# An antibody Fv against a Sphingomonas DUF6894 protein

The target is a DUF6894 domain-containing protein from Sphingomonas sp. BK235, and the sequence shown may be just one domain of it. The site comprises an exposed loop, adjoining strands, an acidic helix face and a nearby turn.

Target sequence: MALRFFHLRGVDEVLDQTGCEVDGLDIVRSTALRAARDVMSGDVREGKLDLRLRIDVETQDGAVIYSLPFARAISLFKNAEAA

Starting Fv: VH: EVKLEESGAELVRPGASVTLSCAASGYKFSNLVIHWVKQPPVGGLEWIGTLNARLRIIAYNQNFKGRATLTADKSSSTAYMELRSLTSEDSAVYYCTRIEEGKDPREYRAGFNYWGQGTSVTVSS VL: DIQMTQSPSSLSASLGGKVTITCQSSQDIYKSLGWYQHKPGKGPRLLIHYASTLQPDIPSRFSGSGSGRDYSFSISNLEPEDTATYYCLQGGSSRLTFGAGTKLELK

The predicted pose of the binder on its target:
């Protein structure tokens, strides 16, 4: 278990002042995915979805060990137009 | 100027629930991060939990897990703490508090420099 | 969870003197430690963060030091207004823990 900070970065910045103790890189990735989707869910309720954002996962030493762009946290499906 | 305004005193019966509020103001950005701290009438301070409303990251003290629920309304910059199944041991002053916005948590996580005035909760049988 | 052992539980000291309070954590907290003053009828006040960094407007007679698991807090040139309960708070894990507190009384 190690303390990791899940910062919102990109065109906006909100630092994670809480932190999470996570065990291993697989848990880091799943936690970042959940955080990104939680932010997007809240933003969608306000009528916006900004895929220029990302979650950066930092250690206590300040190293970014994982970065998840919002665009890679969801799948967007559109109707195909007739050719 | 940052201010934290807490709700008024509560008198409740054992087994009931109470919801306390903490309205934050003096901020240009509505990124609500609030910590809650208990001060019993006898004994020391106890951290209850932390909510980051934008990131939806919540941490709880194990002593309150399952009984406390932290929520927030970002549009009004108000944090809430619901305490359920109250006993006389829950009689205390409850503070909301926060770290200055934008500070690096590696150095500032234990640096609560803005405090509300406290909400007194009395649980009487 | 990280245990915090704060010593002593109470102190009685003379004006102009010096006191030292200690906090020991059950594991390394990487200097993520704050010291607080709490007076009856008032909210807690942060004095020191990151083990040794003094907050603005806090007199230099307050000091903190330490690393790893062992931390100290001192008040020199004690004044009557220093009568209070003092707490350490660790932030080295996702769950925060206060020390049990030290009640300081001046004669």
């Amino acid at each position: 278990m190690a303390l990791r900070f899940f910062h919102l970065r990109g065109v906006d910045e909100v630092l994670d002042q809480t932190g999470c103790e996570v065990d291993g890189l697989d848990i880091v990735r799943s936690t970042a995915l959940r955080a990104a989707r939680d932010v997007m869910s809240g933003d969608v309720r306000e009528g916006k979805l900004d895929l220029r954002l990302r979650i950066d996962v930092e250690t206590q030493d300040g190293a970014v060990i994982y970065s998840l762009p919002f665009a890679r946290a969801i799948s967007l499906f559109k109707n195909a137009e007739a050719a | 100027e940052v201010k934290l305004e807490e709700s008024g005193a509560e008198l409740v019966r054992p087994g009931a629930s109470v919801t306390l509020s903490c309205a934050a103001s003096g901020y240009k950005f509505s990124n609500l991060v609030i910590h809650w701290v208990k001060q019993p009438p006898v004994g020391g301070l106890e951290w209850i939990g932390t909510l980051n409303a934008r990131l939806r990251i919540i941490a709880y003290n194990q002593n309150f897990k399952g009984r406390a629920t932290l929520t927030a309304d970002k549009s009004s910059s108000t944090a809430y703490m619901e305490l359920r199944s109250l006993t006389s041991e829950d009689s205390a002053v409850y503070y909301c508090t926060r770290i200055e916005e934008g500070k690096d948590p590696r150095e500032y996580r234990a640096g609560f420099n803005y405090w509300g005035q406290g909400t007194s909760v009395t649980v009487s049988s | 969870d990280i245990q915090m052992t704060q010593s002593p539980s109470s102190l009685s000291a003379s004006l102009g003197g010096k006191v030292t309070i200690t906090c020991q954590s059950s594991q390394d907290i990487y200097k993520s430690l704050g010291w607080y003053q709490h007076k009856p009828g008032k909210g807690p006040r942060l004095l020191i963060h990151y083990a040794s960094t003094l907050q603005p407007d806090i007199p230099s007679r307050f000091s903190g030091s330490g690393s790893g698991r062992d931390y100290s807090f001192s008040i020199s040139n004690l004044e009557p207004e220093d009568t209070a309960t003092y707490y350490c708070l660790q932030g080295g894990s996702s769950r925060l823990t206060f020390g049990a507190g030290t009640k300081l009384e001046l004669k």

All structures and outcomes here are computed, and none rests on a binding measurement. The prefixes H: and L: mark the binder's heavy and light chains, each numbered sequentially, and unprefixed residues belong to the target. Each step modifies the current lead and is compared with it.

## CDR-L3 and CDR-H3 beside Gln17 and Thr18

In step 1, L:Leu96→Phe tightens the predicted hold on the target. The CDR-L3 leucine makes no persistent contact, whereas phenylalanine just reaches Gln17 and Thr18. The larger ring may fill space beside this loop, although the contact is faint. This variant becomes the current lead.

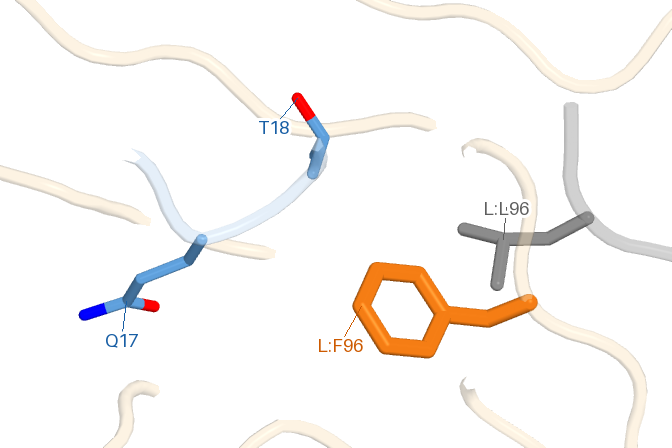
L:Leu96→Phe beside Gln17 and Thr18, with the old side chain gray, the new one orange and target residues blue. Dashes in these pictures mark polar contacts in a single prediction; the text follows the consensus of the predictions, so the two can differ.

The step 2 variant, H:Thr50→Tyr + H:Arg109→Ile + L:Ser93→Lys, is predicted to have much lower affinity and is discarded. H:Tyr50 stays against Thr18 and adds a hydrogen bond to the Gly19 backbone, while L:Lys93 settles against Glu21. In CDR-H3, however, isoleucine retains only the Phe5 contact and cannot reproduce the arginine's hydrogen bonds to the backbone of Gln17 and Thr18. That loss plausibly contributes.

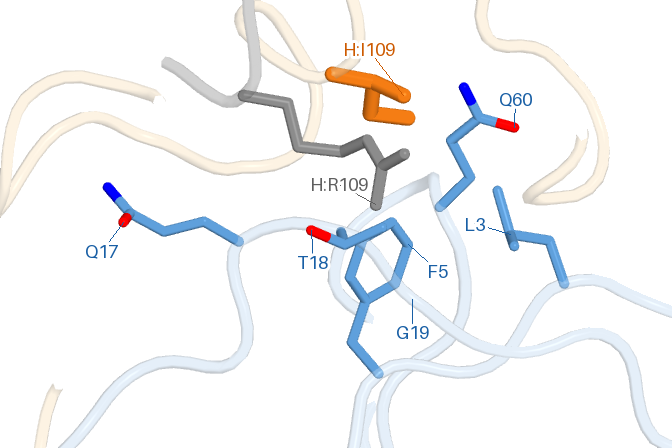
H:Arg109→Ile near Phe5, Gln17 and Thr18.

Following H:Arg56→Lys + H:Arg109→Asp + L:Tyr30→Arg in step 3, the modelled Fv binds more weakly, and the lead is unchanged. H:Lys56 preserves the contact with Asp38, and L:Arg30 trades Gln60 for a salt bridge to Asp61. The short, acidic H:Asp109 only grazes Gln17, again suggesting that this position needs arginine's reach and hydrogen-bond donors.

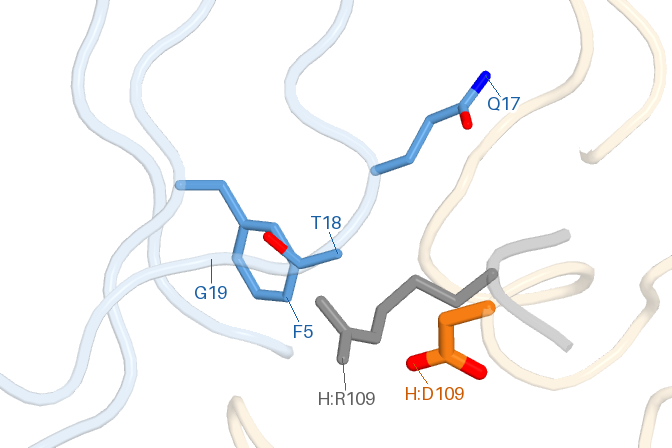
H:Arg109→Asp near Phe5, Gln17 and Thr18.

In step 4, H:Ile99→Val in CDR-H3 disfavors computed binding and is set aside. Isoleucine rests against Gln17, but valine, a carbon smaller, scarcely reaches it. The looser fit probably accounts for the cost.

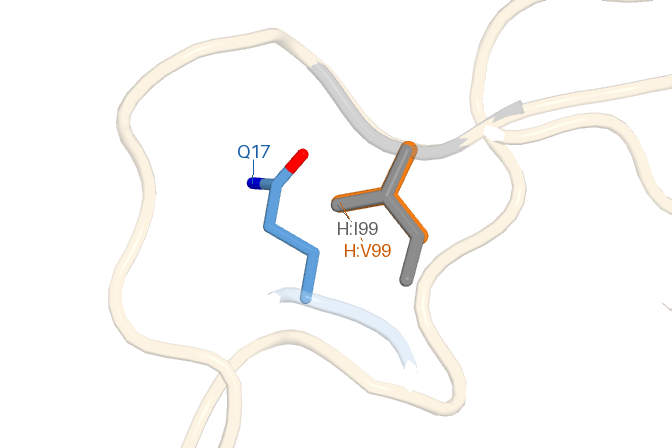
H:Ile99→Val beside Gln17, with the old binder superimposed on the new pose.

## CDR-H1 and CDR-H2 along the acidic face

According to the prediction, the H:Ile58→Thr variant of step 5 binds worse than the current lead, which stands. Neither side chain has a lasting target contact. H:Thr50 loses its contact with Thr18, so the effect may be indirect, through the shape of CDR-H2.

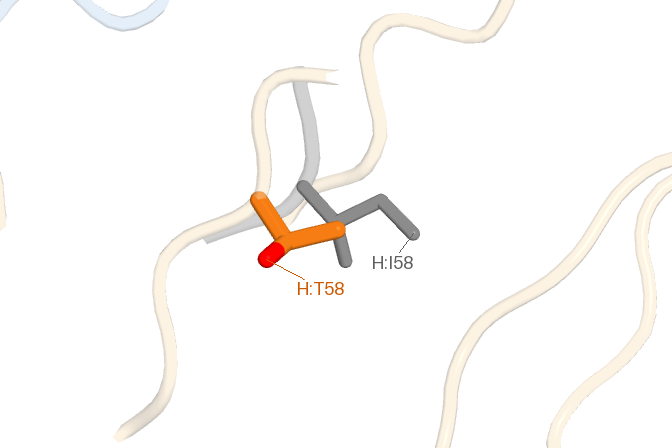
H:Ile58→Thr, with no target residue close enough to be drawn.

In step 6, H:Asn31→Asp + H:Arg54→Ile + L:Tyr30→Phe loosens the predicted hold and is not kept. H:Arg54 lies against Leu8, Val14 and Val39 while pairing its charge with Asp12 and Asp43. Isoleucine keeps only Val14, suggesting that a hydrophobic side chain cannot serve this mixed surface. H:Asp31 also leaves Val14, whereas L:Phe30 remains against Gln60.

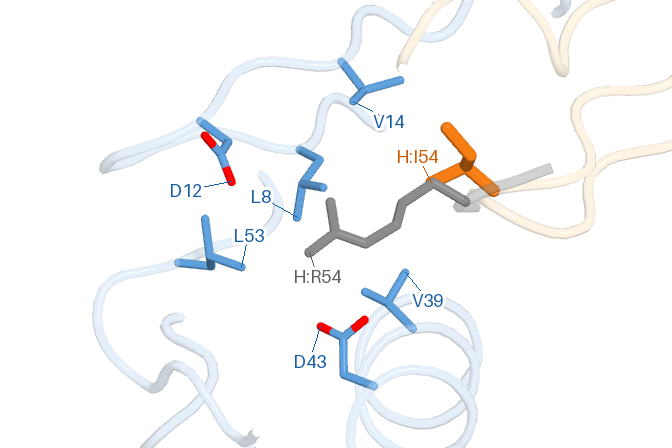
H:Arg54→Ile among Leu8, Asp12, Val14, Val39 and Asp43.

Step 7, H:Ser30→Arg + L:Gly92→Ser + L:Ser93→Leu, sharply lowers predicted affinity and is dropped. Unlike the serine, H:Arg30 reaches the target, touching Val39 and forming salt bridges with Asp12 and Asp43, which H:Arg54 already engages. L:Ser92 keeps the backbone hydrogen bond to Gln60, and L:Leu93 remains peripheral. Contacts with Asp16, Glu21 and Gln60 disappear elsewhere, but these do not clearly explain so large a loss.

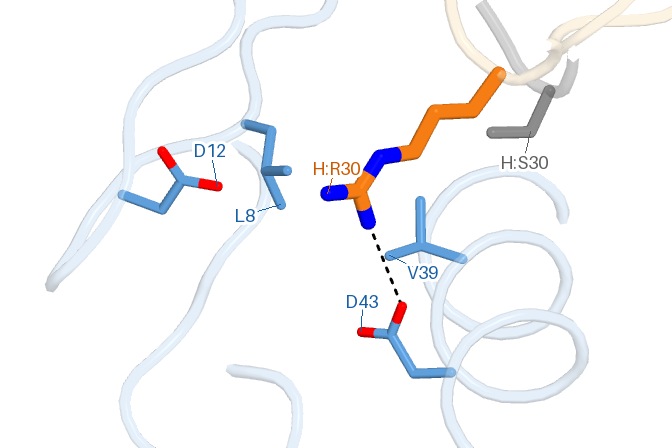
H:Ser30→Arg near Asp12, Val39 and Asp43, with the old binder superimposed on the new pose.

With H:Ile57→Lys + H:Ile58→Thr + H:Ile99→Val in step 8, the Fv is expected to bind far more strongly. H:Ile57 merely lies against Asp16. Lysine keeps that contact and adds a salt bridge to Asp16 and hydrogen bonds to Thr18 and the Gly19 backbone. H:Thr58 remains out of contact, and H:Val99 hardly meets Gln17. Since each of those two is unfavorable alone, the lysine is the likely source of the gain. All three substitutions enter the current lead.

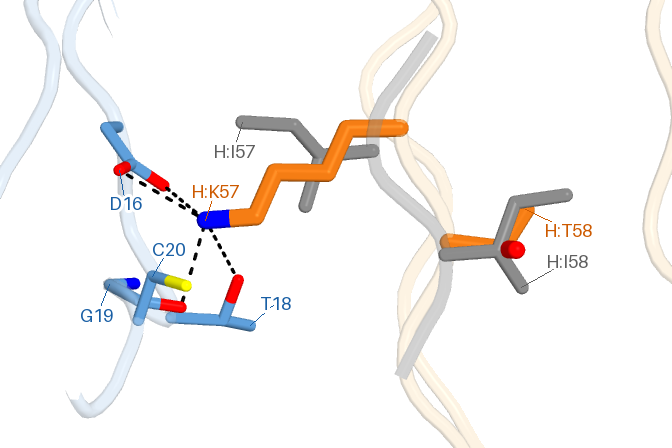
H:Ile57→Lys + H:Ile58→Thr near Asp16, Thr18 and Gly19.

In step 9, H:Lys28→Ile + H:Asn31→Leu + H:Asp104→Glu disfavors predicted binding, so the lead stays. In CDR-H1, the hydrophobic replacements give up the H:Lys28 salt bridge to Asp12 and the H:Asn31 contacts with Asp12 and Val14. This suggests that Asp12 is better served by polar partners. H:Glu104, like the aspartate, leaves a negative charge near Glu58.

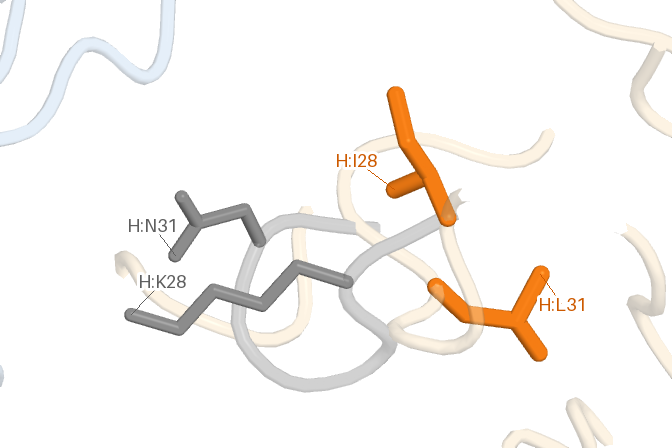
H:Lys28→Ile + H:Asn31→Leu, with the old binder superimposed on the new pose and no target residue close enough to be drawn.

## The turn at Gln60 and Asp61

The step 10 variant, H:Asn52→Ser + H:Arg106→Trp + L:Tyr30→Met, is predicted to bind worse than the current lead and is rejected. H:Trp106 lies against Leu3, Phe5 and Gln60 but forfeits the arginine's hydrogen bond to the Asp61 backbone. H:Ser52 loses the asparagine's bond to the Leu15 backbone, and L:Met30 only brushes Gln60. The new aromatic contacts apparently fail to offset these losses.

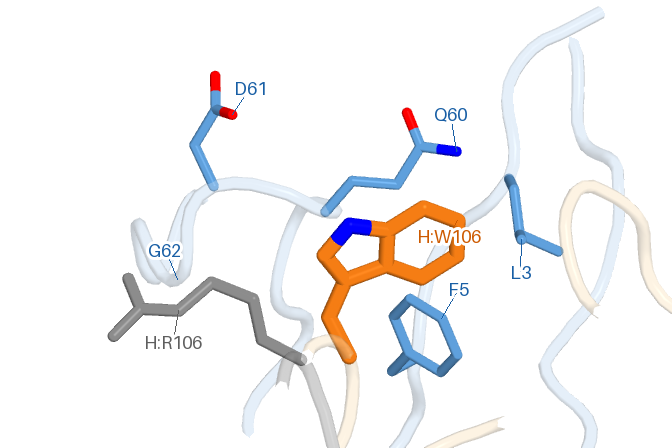
H:Arg106→Trp near Leu3, Phe5, Gln60 and Asp61.

In step 11, H:Phe29→Ser + H:Glu107→Ser + L:Tyr30→Phe tightens the modelled hold and becomes the current lead. Neither heavy-chain position has a stable target contact before or after, and L:Phe30 meets Gln60 as tyrosine does. Removing a glutamate may help near an acidic target, but the contacts do not explain the gain.

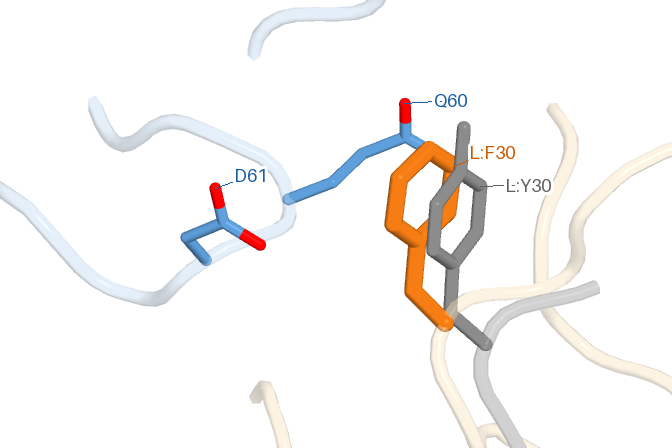
L:Tyr30→Phe beside Gln60 and Asp61.

## CDR-H2 and its neighboring loops

Step 12, H:Arg54→Tyr + H:Leu55→Ala + H:Arg56→Lys, greatly lowers predicted affinity and is discarded. The variant cannot be placed reliably on the target, so its contacts are unknown. It alters adjacent residues that engage Asp12, Asp43, Asp16 and Asp38 in the lead, and removing the charge at H:Arg54 is a plausible contributor.

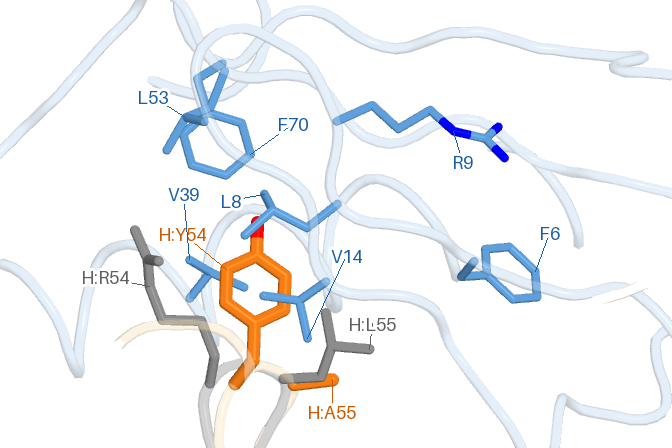
H:Arg54→Tyr + H:Leu55→Ala near Leu8, Val14 and Val39, with the variant superimposed on the earlier design's pose.

After H:Arg54→Pro + H:Arg109→Pro + L:Phe30→Met in step 13, computed binding is weaker, and the lead is retained. H:Pro54 keeps Val14 but loses the salt bridges, H:Pro109 leaves Phe5 and Gln17, and L:Met30 still meets Gln60. CDR-H1 also releases Asp12. Proline lacks arginine's length and charge and may distort both loops.

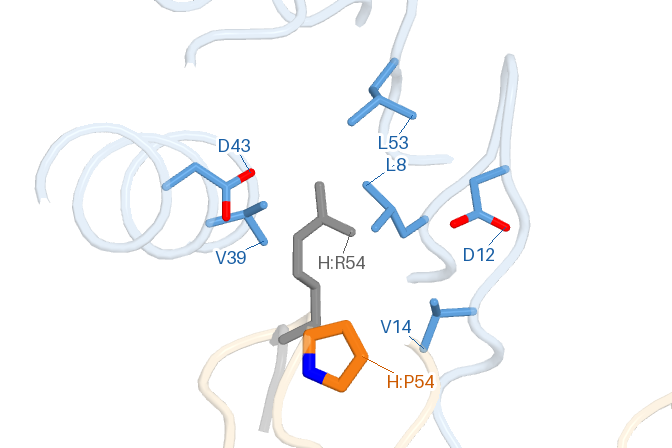
H:Arg54→Pro among Leu8, Asp12, Val14, Val39 and Asp43.

In step 14, H:Asn52→Gln + H:Leu55→Asn + H:Arg56→Ser strongly disfavors predicted binding and is not adopted. H:Gln52 exchanges the Leu15 backbone bond for hydrogen bonds to Asp16 and the Gln17 backbone. H:Asn55 leaves Asp16, and H:Ser56 loses Asp38. The binder shifts and CDR-H1 parts from Asp12, suggesting that the original residues help position this face.

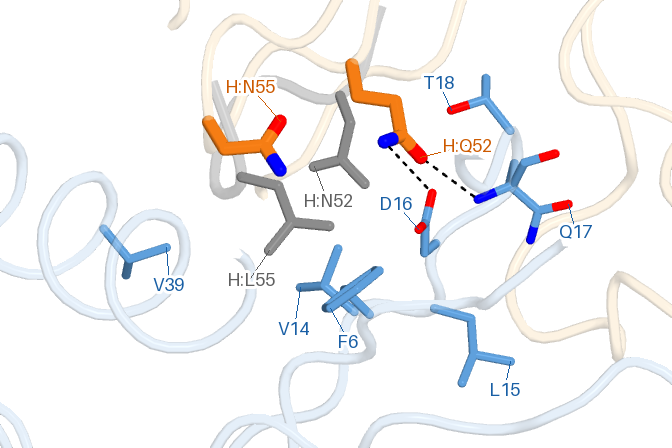
H:Asn52→Gln + H:Leu55→Asn near Leu15, Asp16, Gln17 and Thr18.

The prediction for step 15 has H:Val33→Pro + H:Glu101→Arg + H:Gly102→Asp binding worse than the current lead, which remains in place. H:Pro33 sits closer against Gln17 than valine does, and H:Arg101, like the glutamate, finds no partner. H:Asp102 brings a negative charge near Glu13, while the H:Lys28 salt bridge to Asp12 is lost. Either could contribute.

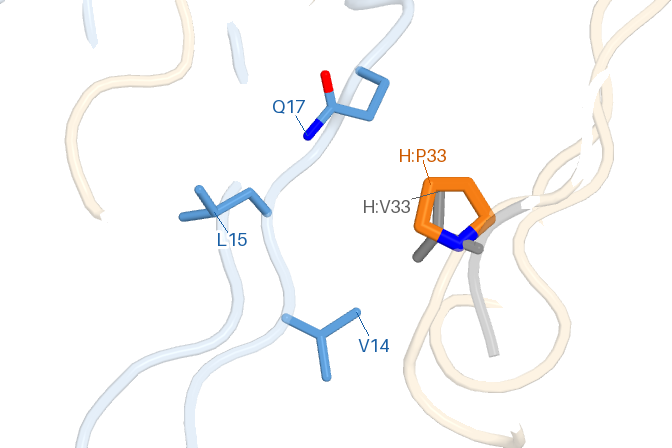
H:Val33→Pro beside Val14, Leu15 and Gln17.

In step 16, H:Leu55→Phe + H:Arg56→Lys + H:Lys57→Leu leaves the predicted hold much looser and is dropped. H:Leu57 cannot make the lysine's salt bridge to Asp16 or its bond to the Gly19 backbone. The binder moves, with H:Phe55 going from Asp16 to Ala35 and H:Lys56 losing Asp38. This fits the role inferred for H:Lys57, although it is not isolated here.

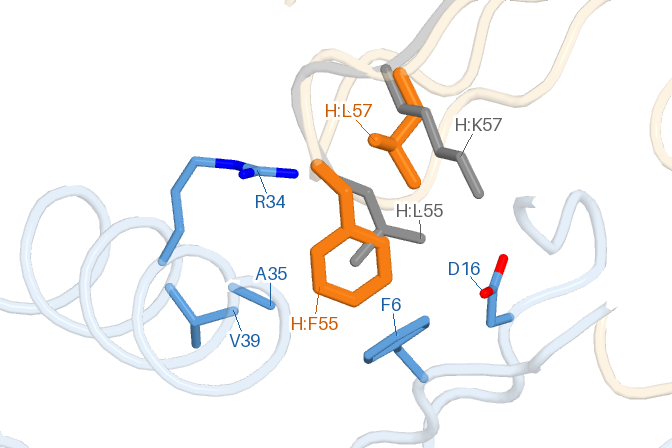
H:Leu55→Phe + H:Lys57→Leu near Asp16, Arg34 and Ala35, with the old binder superimposed on the new pose.

## The whole interface

The best design is that of step 11, which also carries the substitutions of steps 1 and 8. Its interface is modelled with confidence, and it is predicted to bind far better than the starting Fv.

Final Fv: VH: EVKLEESGAELVRPGASVTLSCAASGYKSSNLVIHWVKQPPVGGLEWIGTLNARLRKTAYNQNFKGRATLTADKSSSTAYMELRSLTSEDSAVYYCTRVEEGKDPRSYRAGFNYWGQGTSVTVSS VL: DIQMTQSPSSLSASLGGKVTITCQSSQDIFKSLGWYQHKPGKGPRLLIHYASTLQPDIPSRFSGSGSGRDYSFSISNLEPEDTATYYCLQGGSSRFTFGAGTKLELK

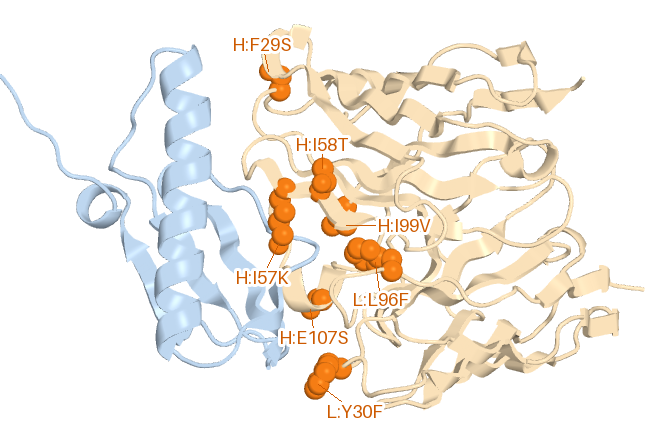
The final complex, with the target pale blue, the binder pale orange and side chains that differ from the start shown as orange spheres.

The predictions favor long, basic side chains in CDR-H2: H:Arg54 spanning a hydrophobic patch to reach Asp12 and Asp43, and H:Lys57 at Asp16 and Gly19. H:Leu55 and H:Arg56 accompany them at Asp16 and Asp38. Polar partners appear to suit the exposed loop, with H:Lys28 and H:Asn31 at Asp12 and H:Asn52 at the Leu15 backbone. In CDR-H3, arginine is preferred at H:109 against Phe5 and Gln17 and at H:106 against Asp61. The favored light chain has phenylalanine at L:96 and an aromatic ring at L:30 beside Gln60.

The predictions argue against replacing these basic residues with hydrophobic, short or acidic ones, and against changing several central CDR-H2 residues at once. Added positive charge is not sufficient, since variants with new salt bridges can still fare worse. Most of these preferences come from combined substitutions and remain inferences about the individual positions.